The target is a HAD family hydrolase from Gilvimarinus.

Target sequence: MLVIFDCDGVLVDTETIGAQVLCDCLAPLGVNVSVSEVFALFRGKSIAVCAQQVAALIADNEPYCSWPEAEREDFATDFWARVQVETLRAFEKGVEPIAGVQALLQHLQKKQIPFCVASNGKHEKMQLSLGMSGLAEFFPTNRFSATDVSEGKPAPDLFLLAAKTMGAAPSECVVVEDSPSGARAARLAGMKLYGYCPAETDKRTREQLLVEGASLIGHMHELQQKL

Starting nanobody, numbered sequentially along the chain: QWQLVESGGGLVQAGGSLRLSCTASGFTFDTLSLAWYRQTAGNEREWVAFIDTFGLTNYAKSVKGRFTISRDNAKNTVYLQMNSLKPEDTAVYYCATFDGDDDGQRVAHWGQGTPVTVSS

In silico complex, binder last:
């Protein structure tokens, strides 16, 4: 058995940090949104869609309402790139591990169950978030990024690379994911899937995880009991 | 409470340069986005340049490559460096900042303007 973890939202609580950074960056532009509203608008979206969402959010505000649409869209693209930079800076102030994750990883080590991390994020982002959360020591070489494959999640390529490199057949792999994109990647890879779905997870995400064949867990302790 | 004071306007020959300054009186300059507008007689104000709190800039097509907006947060000042000036750049130039009102809607705050004349 190989356990393949997603990073953001499964091992480390980076999504709350990223959402707060976006709220803070949008406020000077005259856009006042909550973390919940940020999740509704941006979670799971492509870079291009996120830039379009920023352009739409500012379109009726001074001074952006007087700009030609092309100039507004170019600015929104540059703004979105700045948000990514500011998110990485925020990680340097600290990142919390997801509740129960450290105990789960220690349990897997004690039972000699191999595990790894596979993320759509870049290797440097994983190093920063895993390092700042105290989890980096659990993943010295067993890290896989979408930058290592031609197609990231929802394509199965990343999980198949992880399984091959770690010496496991897909039928021997268990994926832990919190996103519909990662859930689909696990299903297409032919792997067992646990969906991390704490109580605050929205109904739409919960349903999408179930459609992709996930067994839902609300806390990592539940997964520890199963493994 | 807000004051925006522009300076640096004047008469210049075509191909010349001017640097406009706008000093803001207020306590949270580094949280403001700032813009330059210009107005010719009988026309509405036209957007020229914009700079956000992070220093990201945007420009009207007619001035891109010739004008540069910048800010100095320590001096509560925004600048417009105008190079390769043309007679068509003749206008009154206004500094503007944007802030929320009590209803959360953004409102523009304007300076008094500084005239720029570009002679052929």

All structures and binding changes described here are computed predictions, not measurements.

The first round swaps D99→G in the binder's CDR3, where the aspartate has no lasting contact with the target. The prediction is that D99→G may leave the binder about as potent as the starting design. Glycine makes no lasting contact either, and binder R106 loses its hydrogen bond to the backbone of target L29. The acidic side chain seems to contribute little here. The starting design remains the reference, the best design so far, on which each new swap is made.

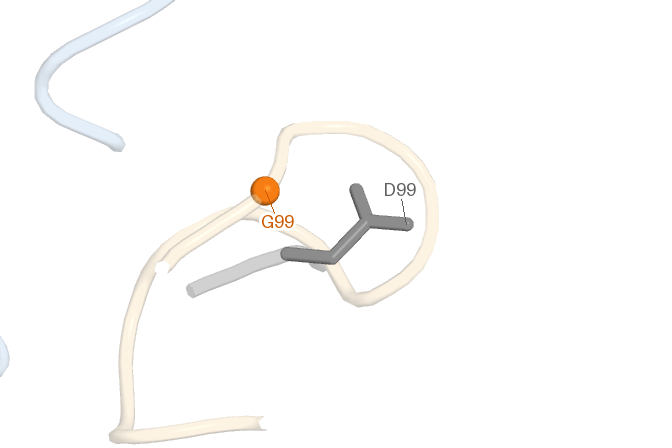
D99→G is shown with the old side chain in gray and the new in orange; target residues, blue in these close-ups, are too distant to be drawn. Throughout, dashed lines are the polar contacts of just the one model drawn; a bond that most other predictions lack is treated as absent in the text.

The next round combines L56→H in CDR2 with F98→R in CDR3. The leucine rests against target F75, F79 and R82, and the phenylalanine against target E62 and P63. With both swaps applied, predicted binding is reduced, and the reference stands. The variant cannot be placed reliably on the target, so its contacts are unknown. Both swaps put polar groups where hydrophobic ones lay against target rings, a plausible cost, though either could be responsible.

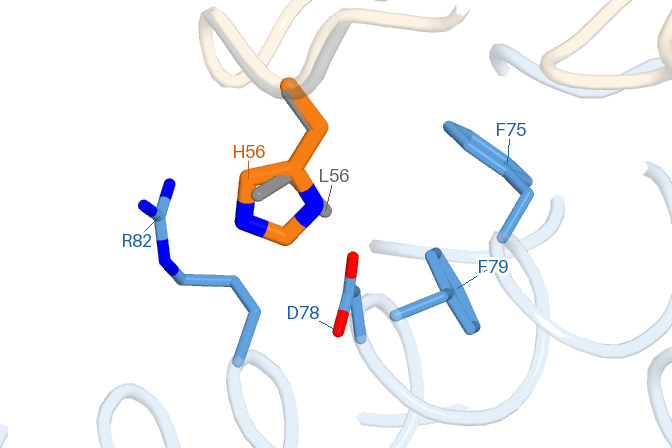
L56→H is overlaid on the reference pose beside target F75, D78, F79 and R82.

N58→A in CDR2 comes with G100→L in CDR3. The asparagine touches target W67 and F75 and hydrogen-bonds to the backbone of target E71, while the glycine has no consistent partner. The pair leaves the nanobody a stronger predicted binder and becomes the reference. A58 sits against target W67 and E71, L100 grazes target A27 and G30, and binder K64 gains a salt bridge to target E71. The gain could come from that charge pair, from leucine's added nonpolar surface, or from both.

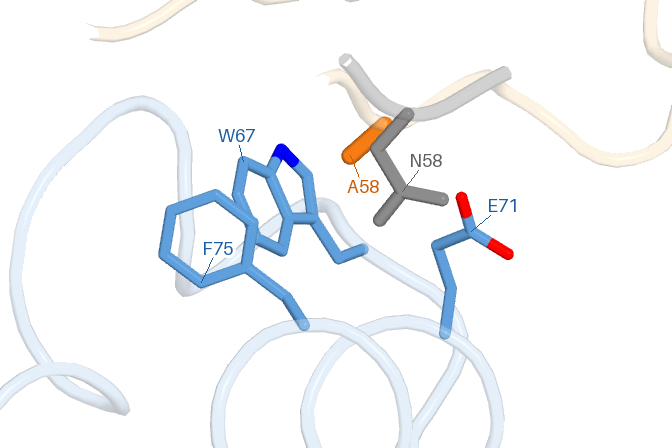
N58→A is shown with target W67, E71 and F75.

Next come T53→I in CDR2 and F98→K. The threonine only brushes target P28, while F98 still lies against target E62 and P63. By prediction, these swaps may render the binder far less potent than the reference, and they are dropped. No dependable pose emerges. Both variants with a positive charge at binder position 98 have now lost ground, which suggests that the spot beside target P63 prefers a nonpolar group despite the nearby glutamate. Neither round tests that swap alone, however.

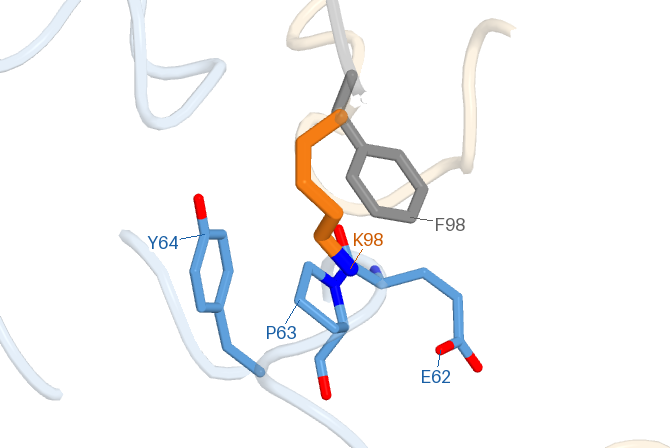
F98→K is overlaid on the reference pose near target E62, P63 and Y64.

A58→Y replaces the small alanine that touches target W67 and E71. With this swap applied, modelled binding is enhanced, and the variant becomes the reference. Tyrosine keeps both contacts, reaches target D74 and F75, and hydrogen-bonds to target D78. Its neighbors adjust: binder R106 gains packing and a hydrogen bond with target Y64, binder F50 leaves target Y64 and F75, and binder L56 also leaves F75. This single swap earns the credit, probably because a broad ring fills space beside the target's aromatic residues that a methyl group cannot.

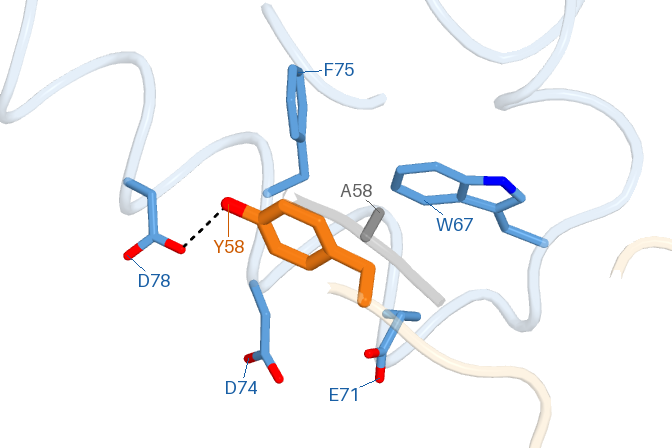
A58→Y is shown among target W67, E71, D74, F75 and D78.

The following round pairs T31→K in CDR1 with another try of D99→G. Neither old residue holds a steady contact with the target. The swaps make the nanobody a stronger binder in the prediction, and both carry forward. The binder settles into a shifted pose, with K31 lightly touching target P28 and G99 skimming target A27, P28 and G30. Binder Y37 and W47 now meet target P63, and binder F50 regains target Y64. In exchange, binder D52 loses a salt bridge to target R82, and binder Y58 and Y59 lose contacts with target E71. Since the new residues touch so lightly, the benefit may lie in the repositioning. D99→G was neutral earlier, but in a different sequence, so T31→K cannot be given sole credit.

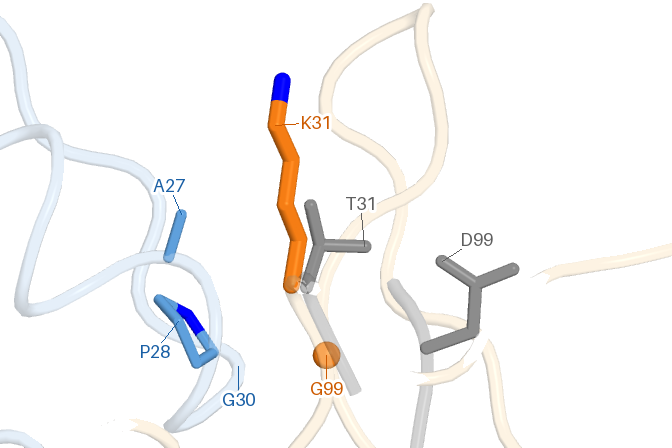
D99→G and T31→K are shown near target A27, P28 and G30, with the old binder superimposed on the new pose.

G99→E and L100→Y change adjacent CDR3 residues. The glycine skims target A27, P28 and G30, and the leucine by now lies along target A27, G30, V31 and N32. With the two applied, binding is expected to fall sharply, so the reference is kept. The variant's placement is too uncertain to read contacts from. Enlarging both residues may crowd this stretch of the target, and glutamate also brings back a charge that would be costly to shield from water.

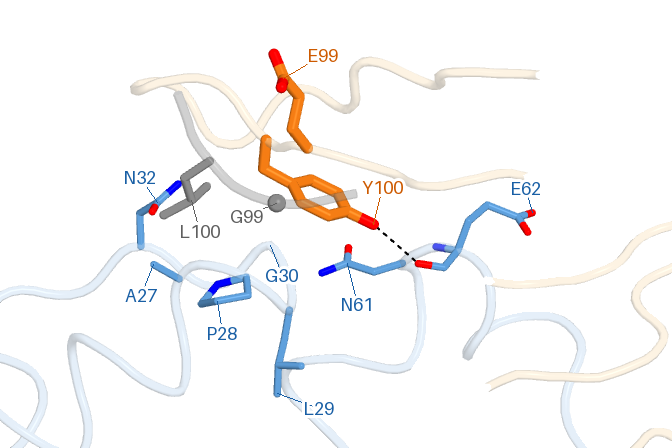
L100→Y and G99→E are shown with target A27, P28, L29, G30, N32, N61 and E62.

S33→T in CDR1 is tried with Y58→F. The serine hydrogen-bonds to the backbone of target P28. The tyrosine contacts target W67, D74 and F75, with hydrogen bonds to target D78 and the backbone of D74 and F75. With these swaps applied, predicted binding is roughly maintained, and the reference does not change. T33 keeps the serine's bond and adds packing against target P28 and L29. F58 touches target W67, E71 and F75 without hydrogen bonds, and the backbone of binder F54 gains a bond to target R82. The tyrosine hydroxyl appears dispensable, unless the other gains mask its loss.

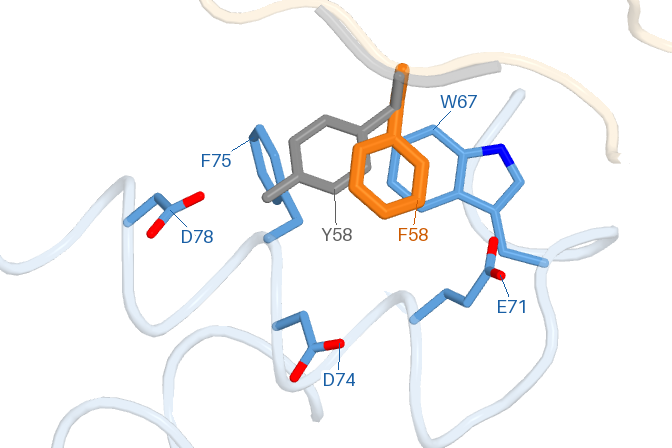
Y58→F is shown beside target W67, E71, D74, F75 and D78.

Another round joins L32→Y in CDR1 to F54→D in CDR2. The leucine just reaches target P28, whereas the phenylalanine nestles among target C25, F79, R82 and E86. The pair leaves a much weaker predicted binder and is discarded. Y32 finds no stable contact, and binder Y58 loses its packing against target D74. D54 forms a salt bridge with target R82 but gives up the ring's other three partners. A likely reading is that one charge pair cannot repay the loss of aromatic packing, although the change at position 32 may add to the damage.

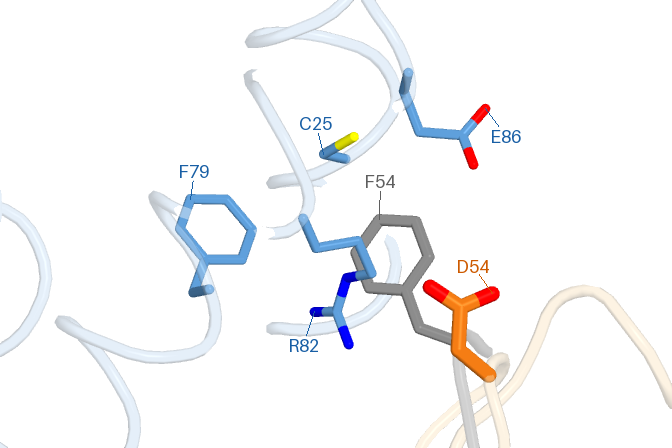
F54→D is shown with target C25, F79, R82 and E86.

Y58→F returns, now alongside F98→I. The tyrosine still touches target W67 and hydrogen-bonds to target D74, F75 and D78, and F98 leans on target E62 and P63. The computation suggests that this pair may render the binder more potent, and it becomes the reference. F58 contacts target W67 and E71, while I98 keeps target P63 and trades E62 for L29. Binder S33 gains a backbone-to-backbone bond with target P28, binder F54 a backbone bond to target R82, and binder L56 contact with target F75. Binder Y37 leaves target P63, and binder R106 loses a bond to target N61. Isoleucine against leucine is a natural hydrophobic match and may explain the gain, but neither swap is tested alone.

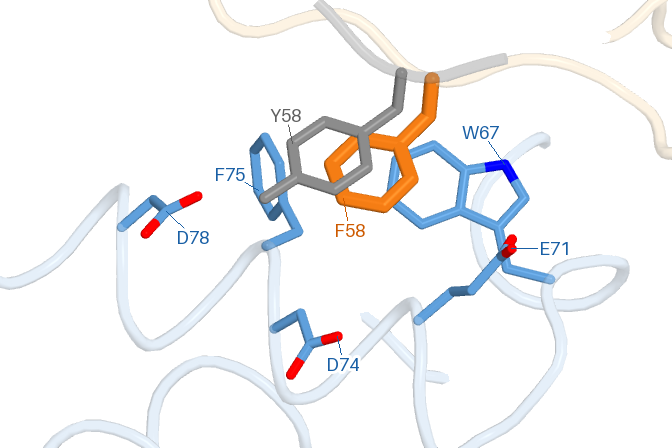
Y58→F is drawn with target W67, E71, D74, F75 and D78 around it.

L56→W is then paired with G104→L in CDR3. The leucine fits against target F75, D78, F79 and R82, and the glycine's backbone hydrogen-bonds to target N32. With both applied, computed binding is reduced, and neither is kept. The pose moves: W56 lies against target R82 and V85 and bonds to target E86, while L104 touches target N32 without the backbone bond. Binder F50 exchanges target Y64 and W67 for L29, binder F54 reaches target D24, and binder S33 trades its backbone-to-backbone bond with target P28 for simple packing. Tryptophan may be too large for the leucine's site, so that its new contacts come at the expense of established ones.

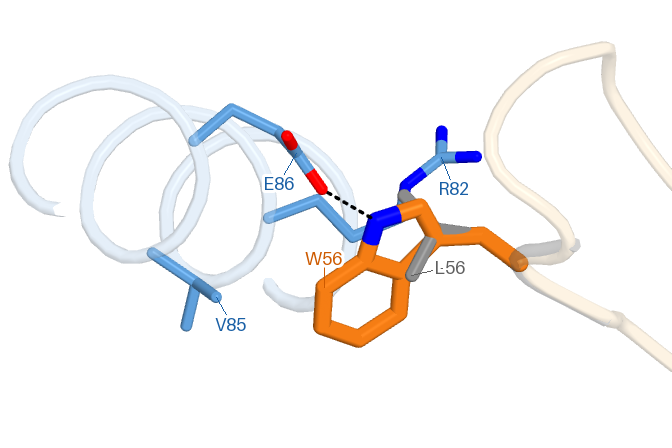
L56→W is shown with target R82, V85 and E86, with the old binder superimposed on the new pose.

F54→Y adds one hydroxyl to a residue that touches target C25, F79, R82 and E86 and bonds to R82 through its backbone. The swap leaves the nanobody a far weaker binder by prediction, and the reference holds. Tyrosine still meets target C25, R82 and E86, but loses F79 and the backbone bond, and binder D52 slips off target F75. These modest changes do not fully explain so large a drop. Perhaps the site has neither room nor a bonding partner for the hydroxyl.

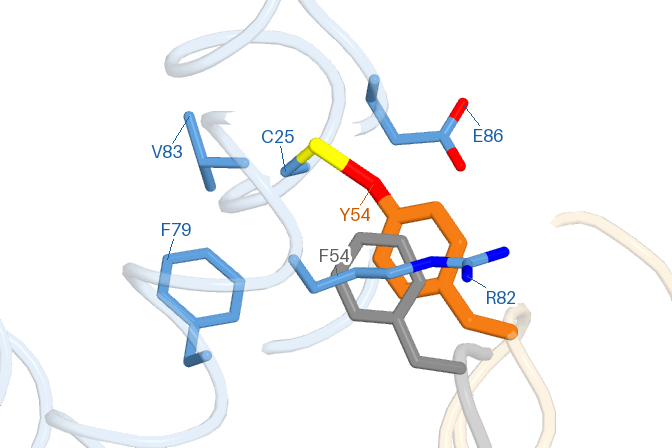
F54→Y is shown among target C25, F79, R82, V83 and E86.

S33→M and G104→Y both alter hydrogen-bonding residues. The serine holds the backbone of target P28 through its own backbone and its side chain, and the glycine's backbone bonds to target N32. As modelled, the swaps may render the binder much less potent than the reference, and they are set aside. No trustworthy arrangement of the complex results. Methionine cannot reproduce serine's hydroxyl bond, and both new side chains are much bulkier, so lost bonding or crowding could be the cause.

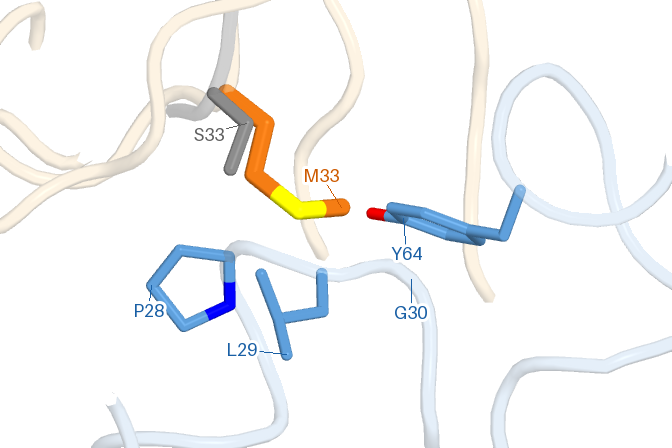
S33→M is overlaid on the reference pose beside target P28, L29, G30 and Y64.

K31→W is combined with R106→N in CDR3. The lysine makes only glancing contact with target P28. The arginine touches target N61 and hydrogen-bonds to the backbones of target L29 and E62. With these swaps applied, predicted binding is greatly reduced, and the reference stays. The variant has no well-defined position on the target. Asparagine is probably too short to bridge two stretches of backbone as arginine does, though the bulky tryptophan may also interfere.

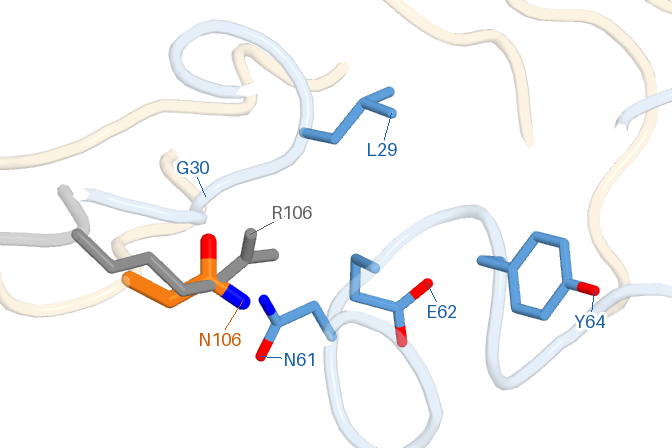
R106→N is shown with target L29, G30, N61, E62 and Y64.

L32→P replaces a CDR1 leucine that only grazes target P28. The swap leaves a weaker predicted binder and is not adopted. Proline makes no persistent contact, but losing so faint a touch hardly explains the result. Because proline restricts the backbone and lacks an amide hydrogen, it may disturb the loop that presents the neighboring binder S33.

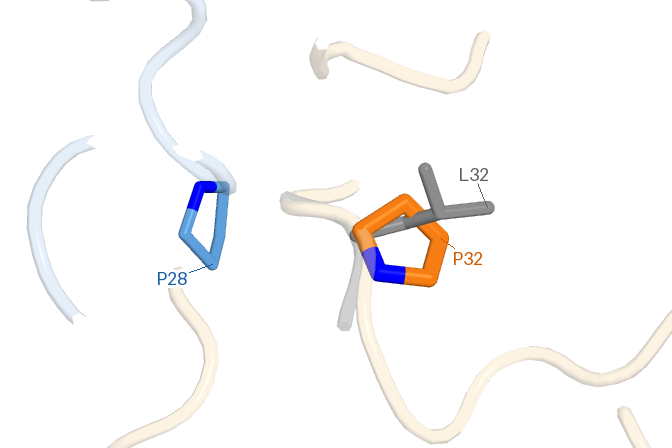
L32→P is shown next to target P28.

The best design overall is the reference established by Y58→F with F98→I. Relative to the start it carries T31→K, N58→F, F98→I, D99→G and G100→L. It is predicted to bind far better than the starting nanobody, and its interface is modelled with confidence.

Final sequence: QWQLVESGGGLVQAGGSLRLSCTASGFTFDKLSLAWYRQTAGNEREWVAFIDTFGLTFYAKSVKGRFTISRDNAKNTVYLQMNSLKPEDTAVYYCATIGLDDDGQRVAHWGQGTPVTVSS

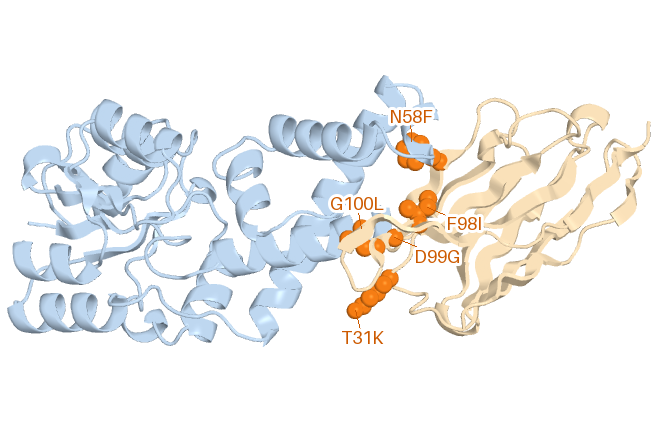
The whole final complex is shown with the target in pale blue, the binder in pale orange and the side chains that differ from the start as orange spheres.

Against this target, the predictions favor a hydrophobic CDR2 face with closely fitted side chains. Binder position 54 does best as phenylalanine, against target C25, F79, R82 and E86, and position 56 as leucine, against the target helix from F75 to R82. Position 58 favors an aromatic ring beside target W67, with the hydroxyl apparently optional. Binder W47 and F50 cover target P63 and W67, and binder K64 pairs with target E71, although none of these three is varied.

Around target residues 27 to 32 and 61 to 63, the predictions favor aliphatic packing together with backbone hydrogen bonds. In the binder, that means isoleucine at 98, leucine at 100, a small hydroxyl side chain at 33, glycines at 99 and 104, and the long reach of arginine at 106. Much of this evidence comes from paired swaps, so the individual preferences are tentative.

The predictions argue most directly against tyrosine at binder position 54 and proline at 32, each tested alone. Paired swaps also caution against aspartate at 54, histidine or tryptophan at 56, positive charge at 98, a shorter side chain at 106, and much larger residues at 33, 99, 100 or 104.